# Fitting a minibinder to an ApaG domain

An exposed beta-sheet edge poses a mixed chemical problem: its backbone needs hydrogen-bond partners, the hydrophobic side chains beside it need cover, and nearby charges need water or a polar partner. Here that surface belongs to an ApaG domain from Dillenia turbinata, and the binder has 63 residues. All structures and outcomes below are computed predictions, untested by experiment.

Target sequence: MVNQNWGFEDYEEAARIRDSLRSFEEDMPVLRLRRLMKEAVVDERFEDAARYRDELKEIAPHSLLKCTSDATTLGIRVQVRSVYIEGRSQPFKGQYYFAYRIRIINNSDRPVQLLRRHWIITDAKGKTENIWGFGVIGEQPVILPKTGFEYSSACPLSTPNGRMEGDFEMKHIDRYV

Starting binder: MKKFFDLSEFDYEKAGEELKEEAENGLLIDPYGNLITEEEAEESIKKNKSYRIPVLIIFIPIQ

In silico complex, binder last:
């Protein structure tokens, strides 16, 4: 099952999500400090921005990482974005829900097939979980040269910060397959 | 720039529960869906002449 929507804008939904994130920011020190740091940079108050950064580094060192990435390995470009799902998360119960979207672009000259994924999920306390999964979203997509494959999924965590590291196992396939 | 994906367009609750179940069950699967050990997973990569494309996803409670 493939989700390939690109660039759709929903102004009413975007406004609702923005308002939820703003309220959440006021309730959590990490989100408040990130907002203050961004505002300080925009205002060119760089001494303030550095102080906010150092405070973030003290209480949530991973919060200085980006929630997007874009890297190419062996001609395969992988773009990722993650978002926090405030409406599903229950911080008072230690339940934090994130969605992510992965876009894979085959910039090589041969078809590739995504066979397996390996995830190492690490929460803010350093607790890890490992997944070796068949394909993605129940599929082993074949990605032709100059095309892409894109999907969304979700990751529950027990802490407000964390990461998912790993890889997609890929194989160049013979065109007579 | 607005979001490039819309949470209403997929069932994130189901997706999260499936990921949690996979983690709790500890399943290792070869490229054909058969259960294998960690040693067999590494051997499978060499035997199939496949390669690994790294991915990193950061989760932070903003945006």
């Amino acid at each position: 099952m493939v989700n390939q929507n690109w660039g759709f804008e929903d102004y009413e939904e975007a406004a609702r999500i923005r308002d939820s994130l703003r309220s959440f920011e006021e309730d959590m020190p990490v989100l408040r400090l990130r907002r203050l740091m961004k505002e300080a940079v925009v205002d060119e108050r760089f001494e303030d921005a550095a102080r906010y950064r150092d405070e973030l580094k003290e209480i949530a060192p991973h919060s200085l990482l980006k929630c997007t990435s874009d890297a190419t390995t062996l001609g395969i470009r992988v773009q990722v974005r993650s978002v926090y799902i405030e409406g599903r998360s229950q911080p008072f119960k230690g339940q934090y829900y994130f969605a992510y979207r992965i876009r894979i672009i085959n910039n090589s000259d041969r078809p590739v097939q995504l066979l397996r994924r390996h995830w190492i999920i690490t929460d803010a306390k350093g607790k890890t979980e490992n997944i070796w999964g068949f394909g993605v979203i129940g599929e082993q997509p074949v990605i032709l040269p100059k095309t892409g494959f894109e999907y969304s999924s979700a990751c529950p965590l027990s802490t407000p910060n964390g990461r998912m590291e790993g890889d997609f196992e890929m194989k160049h396939i013979d065109r007579y397959v | 720039m607005k979001k490039f994906f819309d949470l209403s367009e997929f069932d994130y609750e189901k997706a999260g529960e499936e990921l949690k179940e996979e983690a709790e069950n500890g399943l290792l699967i070869d490229p054909y869906g058969n259960l294998i050990t960690e040693e067999e997973a590494e051997e499978s990569i060499k035997k199939n002449k496949s390669y690994r494309i790294p991915v990193l996803i950061i989760f932070i409670p903003i945006q």

The binder's second strand, residues 51 to 59, pairs with the target's edge from Gly162 to Met170. Every substitution is made in the binder, and each mutant is compared with the baseline, the best design so far.

## The helices and neighbouring loops

Problem: Ala15, in the first helix, rests against the target's Ser153. Is A15Q a good idea or a bad idea for binding?

Solution: A good idea: predicted affinity rises, and A15Q joins the baseline. Gln15 only grazes the target's Arg103, but the binder repositions, bringing its Leu19 onto the target's Val83, Ala99 and Tyr100. The gain may come from this new hydrophobic seating.

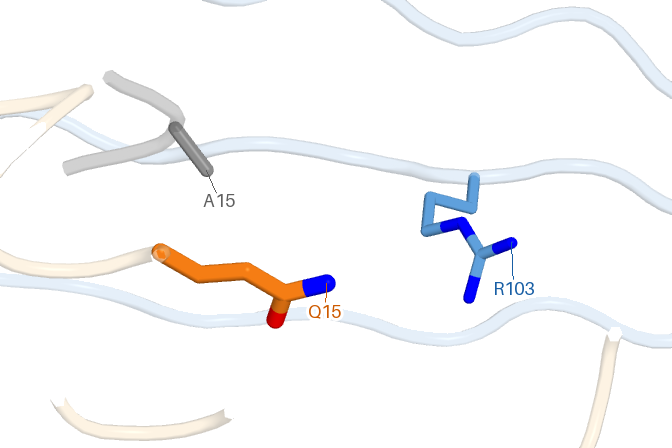
A15Q near target Arg103, with the old binder overlaid on the new pose, the old side chain gray, the new one orange and the target blue. The close-ups each come from a single predicted structure, whose polar contacts are dashed; the description keeps to bonds found in a majority of the models.

Problem: Ala41, in the second helix, touches the target's Trp132. Should A41R be considered a downgrade?

Solution: No, it is predicted to be a lateral move. Arginine forms salt bridges with the target's Asp167 and Glu169, but the cost of desolvating and ordering it may cancel their benefit.

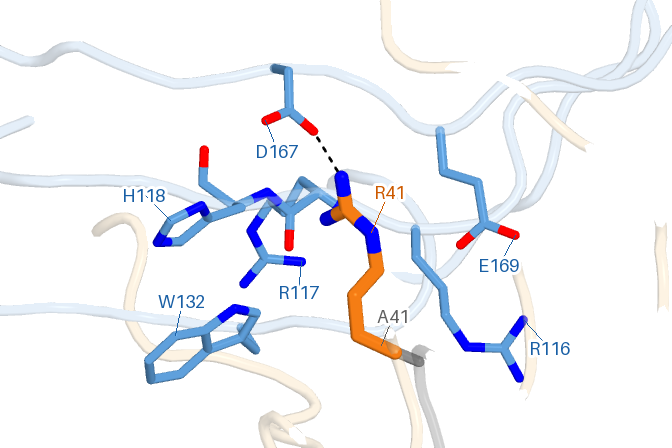
A41R with target Arg116, Trp132, Asp167 and Glu169.

Problem: Glu9, in the loop before the first helix, has no steady target contact. Is E9Y worth synthesizing for tighter binding?

Solution: No, it is predicted to bind worse. Tyrosine merely brushes the target's Arg103, so a well-solvated charge is perhaps traded for a ring with nowhere to bury itself.

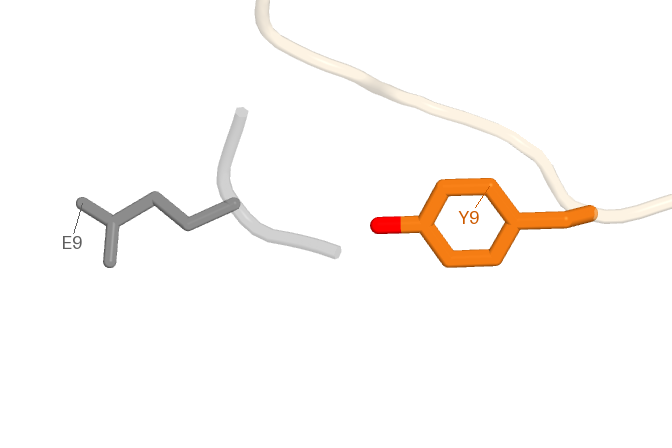
E9Y, with the old binder overlaid on the new pose and no target residue close enough to draw.

Problem: Leu28, in the loop between the helices, lies against the target's Ser152, Ser153 and Ala154. Is L28P a good or bad idea?

Solution: A good one: modelled affinity rises, and L28P is carried forward. The backbone of Pro28 takes over hydrogen bonds to the target's Ser153 and Ala154 from binder Ile29, which now meets the target's Pro156. The loop seems to slip by one residue, and proline's rigid ring may steady that arrangement.

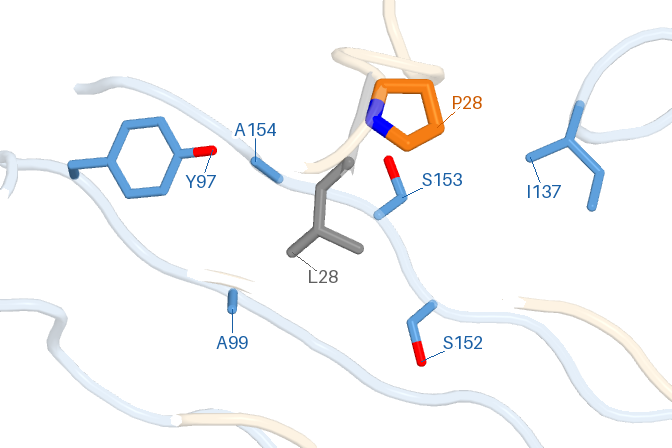
L28P with target Ser152, Ser153 and Ala154.

Problem: Ile45, in the second helix, leans on the target's Glu169. Is I45A a downgrade from the baseline?

Solution: No, the prediction is essentially level. Alanine hardly reaches that glutamate, which suggests that hydrophobic bulk beside this charge contributes little.

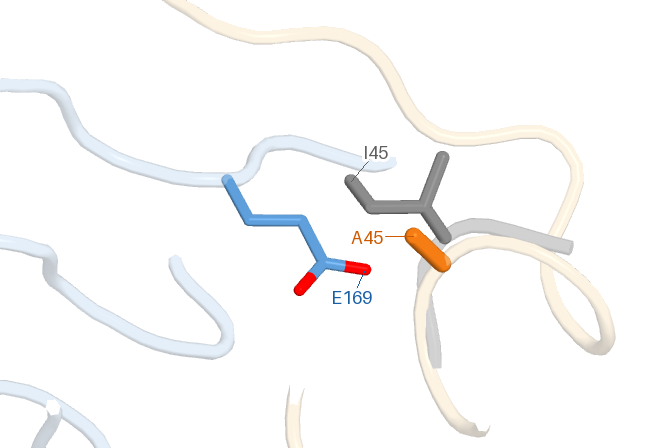
I45A beside target Glu169.

Problem: Glu38, in the same helix, sits against the target's Trp132. Is E38Q worth making for tighter binding?

Solution: Probably not; computed binding looks unchanged. Glutamine keeps the tryptophan contact, so the negative charge appears dispensable.

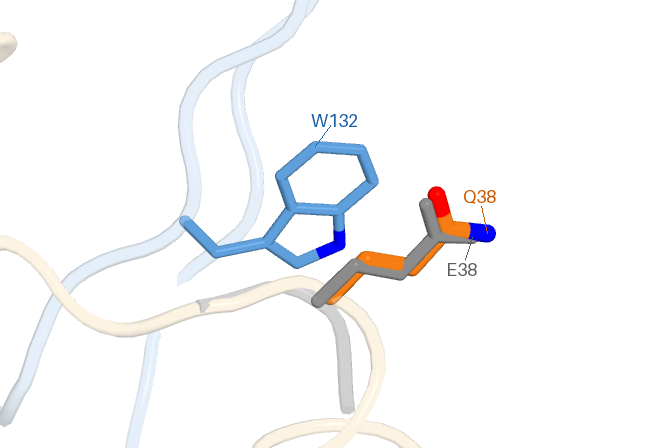
E38Q beside target Trp132.

## The central loop and the sheet face

Problem: Pro31 nestles against the target's Tyr100, Cys155 and Met164, and its backbone hydrogen-bonds to the target's Arg117. P31K: good idea or bad?

Solution: Bad; predicted binding drops sharply. Lys31 finds no lasting contact, and the binder shifts. A long, charged chain probably suits this largely hydrophobic patch much less than a compact ring does.

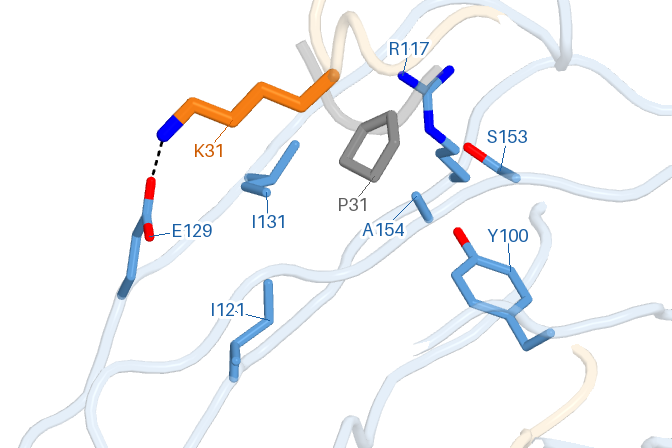
P31K with target Tyr100, Arg117, Ile121 and Glu129.

Problem: Binder Leu7 touches the target's Ile105, binder Lys20 touches its Val83, and binder Pro31 occupies the patch just described. Is combining L7Y, K20F and P31V a downgrade?

Solution: Yes, a large predicted downgrade. In an altered pose, Tyr7 skims the target's Arg101 and Ser152, Phe20 meets its Ala154, and Val31 moves to its Leu115 and Gln140. Loss of Pro31 is a plausible cause, given P31K, but these substitutions are not separated.

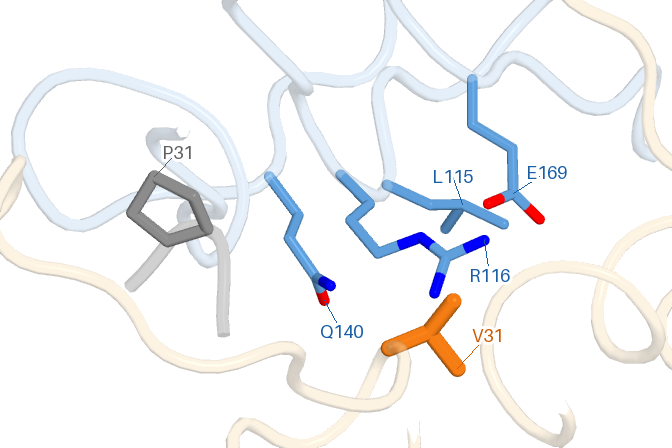
P31V with target Leu115, Arg116 and Gln140, the old binder overlaid on the new pose.

Problem: The binder's Met1 pairs its backbone with target Ser152. Its Glu22, in the first helix, hydrogen-bonds to that serine and forms a salt bridge with target Arg101, while its Glu38 touches target Trp132. Is a mutant with M1R, E22R and E38F worth synthesizing?

Solution: No, it is expected to bind far worse. The binder moves, neither new arginine holds a contact, and Phe38 just grazes the target's Leu74. Reversing the charge that faces Arg101 is a likely contributor, though the other substitutions may share the blame.

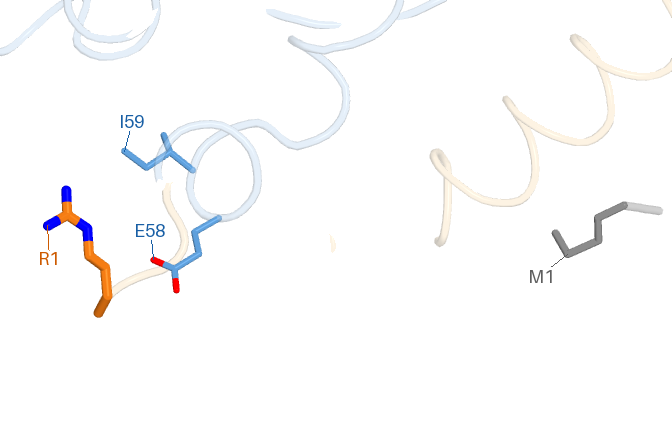
M1R with target Glu58 and Ile59, the old binder overlaid on the new pose.

## The strand entrance and helix contacts

Problem: The binder's Pro28 bonds to target Ser153 and Ala154, and its Ser50 bonds to target Glu169. Its Tyr51 opens the second strand, pairing with target Met170 and contacting target Leu74 and His172. Are P28A, S50P and Y51W together a good idea?

Solution: A bad idea; predicted binding falls steeply. The mutant cannot be placed reliably on the target, so no contacts explain the result. Loosening the loop while distorting the strand entrance is one possibility.

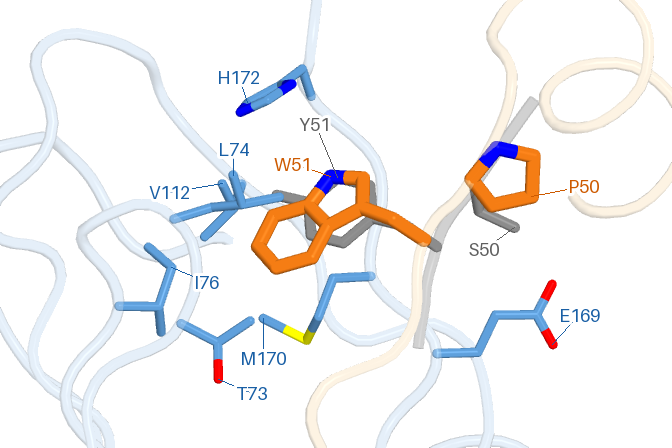
Y51W and S50P with target Leu74, Glu169, Met170 and His172.

Problem: Glu22 links the first helix to the target's Arg101 and Ser152. Should E22H alone count as a downgrade?

Solution: Yes, a severe one in the prediction. His22 keeps neither interaction, and the binder shifts to put its Pro28 on target Thr73, as in the mutant containing E22R. Mostly neutral histidine cannot replace the salt bridge, so the carboxylate appears to anchor the pose.

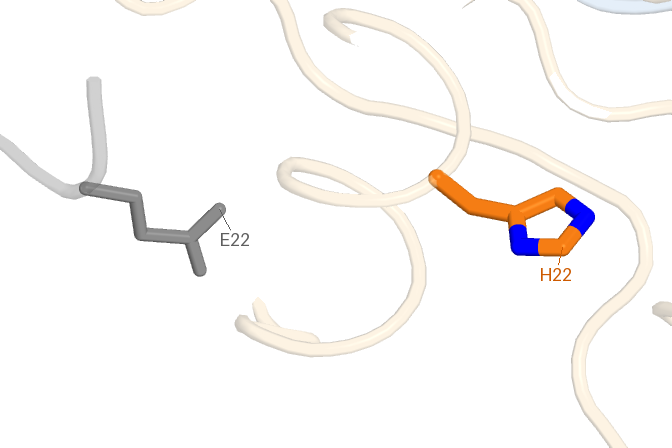
E22H, with the old binder overlaid on the new pose and no target residue within drawing range.

Problem: Glu38 rests on the target's Trp132. Does E38M merit synthesis if the goal is tighter binding?

Solution: Probably not; predicted binding stays level. Methionine meets the same ring, as glutamate and glutamine do, so this contact seems indifferent to polarity among flexible chains of similar length.

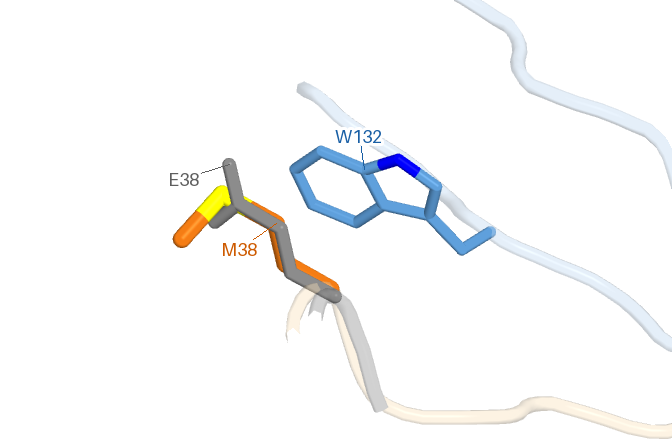
E38M beside target Trp132.

## The chain ends and flanking contacts

Problem: Pro61, just past the second strand, touches the target's Tyr84 and Pro160. Is P61N good or bad for binding?

Solution: Neither, really; modelled binding holds steady. Asn61 keeps both contacts and adds backbone hydrogen bonds to the target's Pro160 and Asn161. Greater flexibility may offset those bonds.

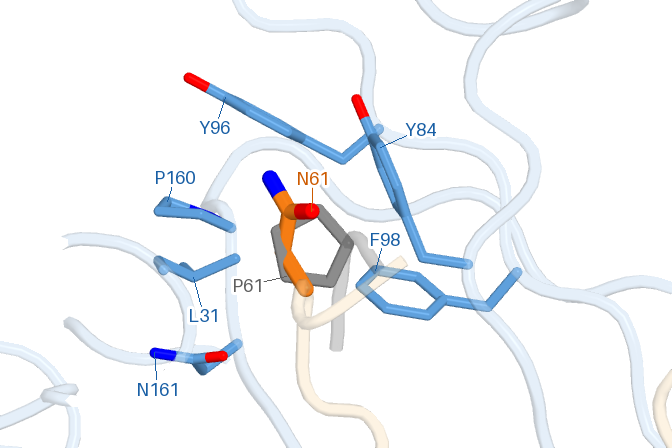
P61N with target Tyr84, Pro160 and Asn161.

Problem: The backbones of binder Met1 and Glu24 bond to target Ser152 and Arg88 respectively, and binder Ile62 touches target Cys67. Is the combination of M1V, E24A and I62L a downgrade?

Solution: Yes, the predicted loss is large. Val1 keeps its backbone bond, Ala24 loses its hold, and Leu62 only brushes the target around Arg34 and Leu64. These modest changes do not readily explain the size of the loss or single out a cause.

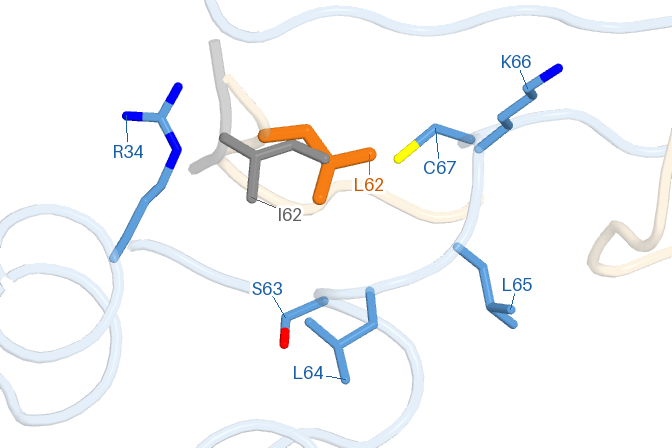
I62L with target Arg34, Leu64, Leu65 and Cys67.

Problem: Met1 holds the target's Ser152 backbone to backbone. Is M1Q worth making to tighten binding?

Solution: Probably not; expected affinity is about the same. Gln1 makes the same bond, which presumably depends little on the side chain.

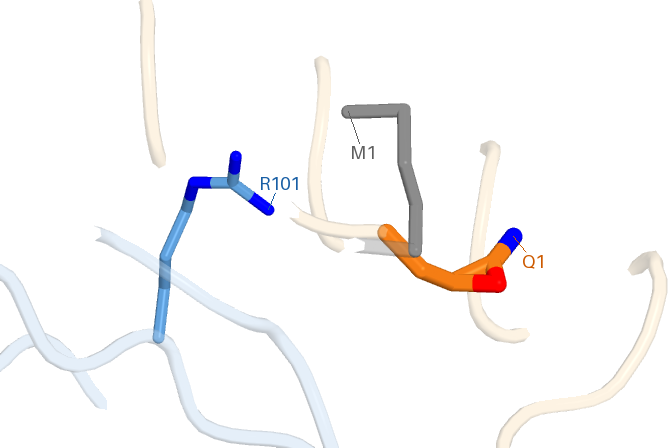
M1Q near target Arg101.

Problem: The binder's terminal Gln63 hydrogen-bonds to the target's Glu86. Is Q63N a good idea or a bad one?

Solution: Neither; computed binding hardly moves. The shorter amide bonds to the backbone of target Tyr84 instead, apparently an even exchange.

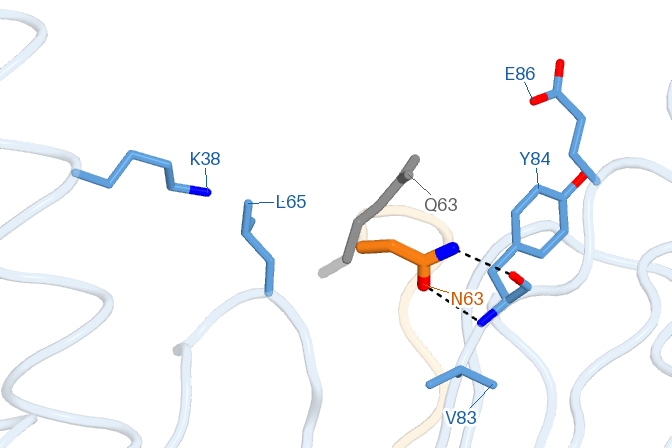
Q63N with target Tyr84 and Glu86.

Problem: The binder's Gly16, in the first helix, scarcely reaches target Arg81. Its Gly33, in the central loop, bonds through the backbone to target Arg117, and its Gln63 bonds to target Glu86. Are G16Q, G33E and Q63N together a downgrade?

Solution: No, a predicted upgrade, and all three enter the baseline. Gln16 hydrogen-bonds to the target's Arg81 and Ser82 backbone, and binder Gln15 now engages that arginine too. Glu33 keeps the backbone bond, while Asn63 makes only glancing contacts. Since Q63N alone is neutral, the glycine replacements are the likelier source. Glutamine offers both new bonds and better helix propensity, but G16Q is not tested alone.

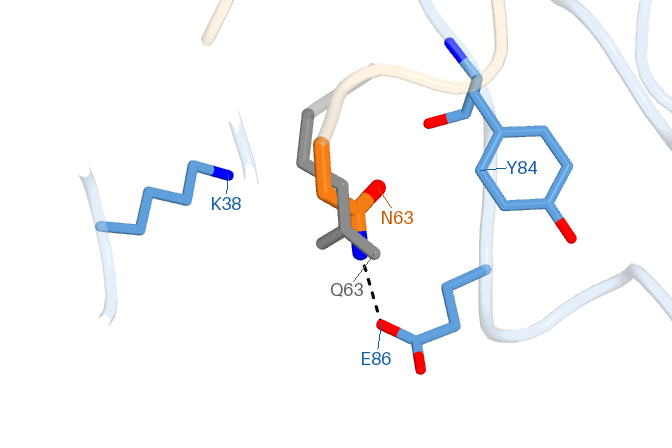
Q63N with target Lys38, Tyr84 and Glu86.

Problem: The binder's loop residue Ile36 pairs its backbone with target Trp132 and touches target Arg116 and Phe134. Its strand residue Ile58 bonds through the backbone to target Ser82, and its Ile62 now touches target Leu31 and Arg34. Is a mutant with I36F, I58L and I62Q worth synthesizing?

Solution: No, weaker binding is predicted. Phe36 keeps its neighbours but loses the backbone pairing, Leu58 keeps its bond, and Gln62 leaves target Leu31 while contacting target Arg34 and Cys67. The lost pairing or the reduced hydrophobic contact could be responsible.

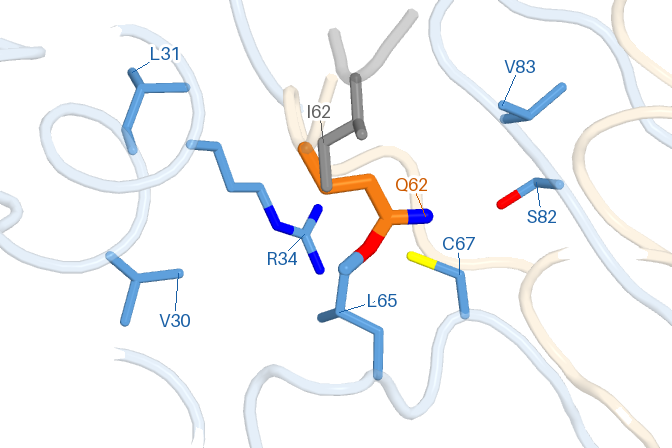
I62Q with target Leu31, Arg34 and Cys67.

Problem: The binder's Lys3, in the first strand, grazes target Glu150. Its Arg52 forms a salt bridge with target Asp167, and its Ile62 lies against target Leu31 and Arg34. Do K3Y, R52I and I62L amount to a downgrade?

Solution: No, they are a predicted sideways step, and the baseline stands. Tyr3 settles on the target's Pro141 and Phe149, Ile52 touches its Asp167 without a salt bridge, and Leu62 moves to its Val30 and Ser63. Binder Gln15 also releases target Arg81, so new packing may balance lost polar bonds.

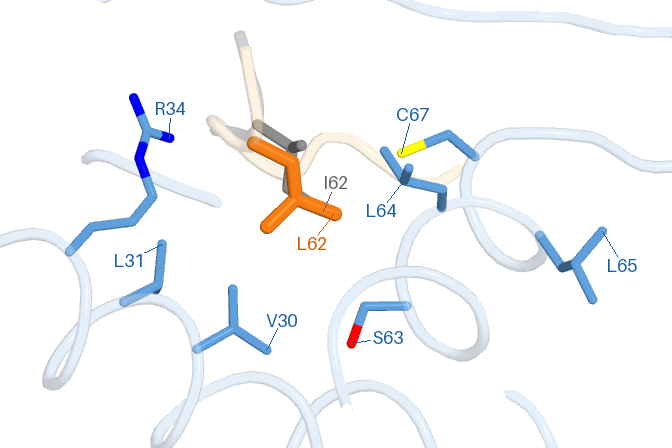
I62L with target Val30, Leu31 and Ser63.

## The whole interface

The best design carries A15Q, G16Q, L28P, G33E and Q63N, and is predicted to bind far better than the starting binder.

Final binder: MKKFFDLSEFDYEKQQEELKEEAENGLPIDPYENLITEEEAEESIKKNKSYRIPVLIIFIPIN

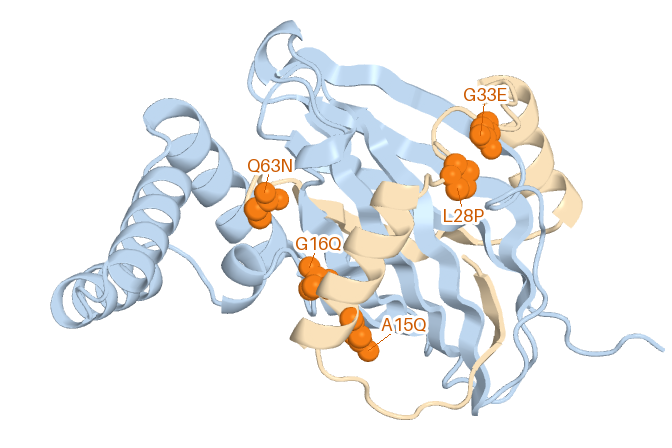
The final complex, with the target pale blue, the binder pale orange and the side chains that differ from the start as orange spheres.

The predictions favor a binder that pairs a strand with the target's edge and covers the adjoining hydrophobic surface with its Tyr51, Ile53, Val55, Ile57 and Phe59. This rests on persistent contacts, since none of these is substituted alone. In the binder's central loop, they favor proline at 28 for backbone bonding and at 31 for compact hydrophobic contact. Along its first helix, they favor a carboxylate at 22 facing target Arg101, and the best design seats leucine at 19 on the sheet, with glutamines at 15 and 16 around target Arg81.

Binder positions 1, 38, 41, 45, 61 and 63 tolerate the single substitutions tried, but extra bonds there bring no clear predicted gain. The changes to avoid are a long, charged side chain at 31, loss of the acid at 22, and an aromatic ring with little to rest against at 9.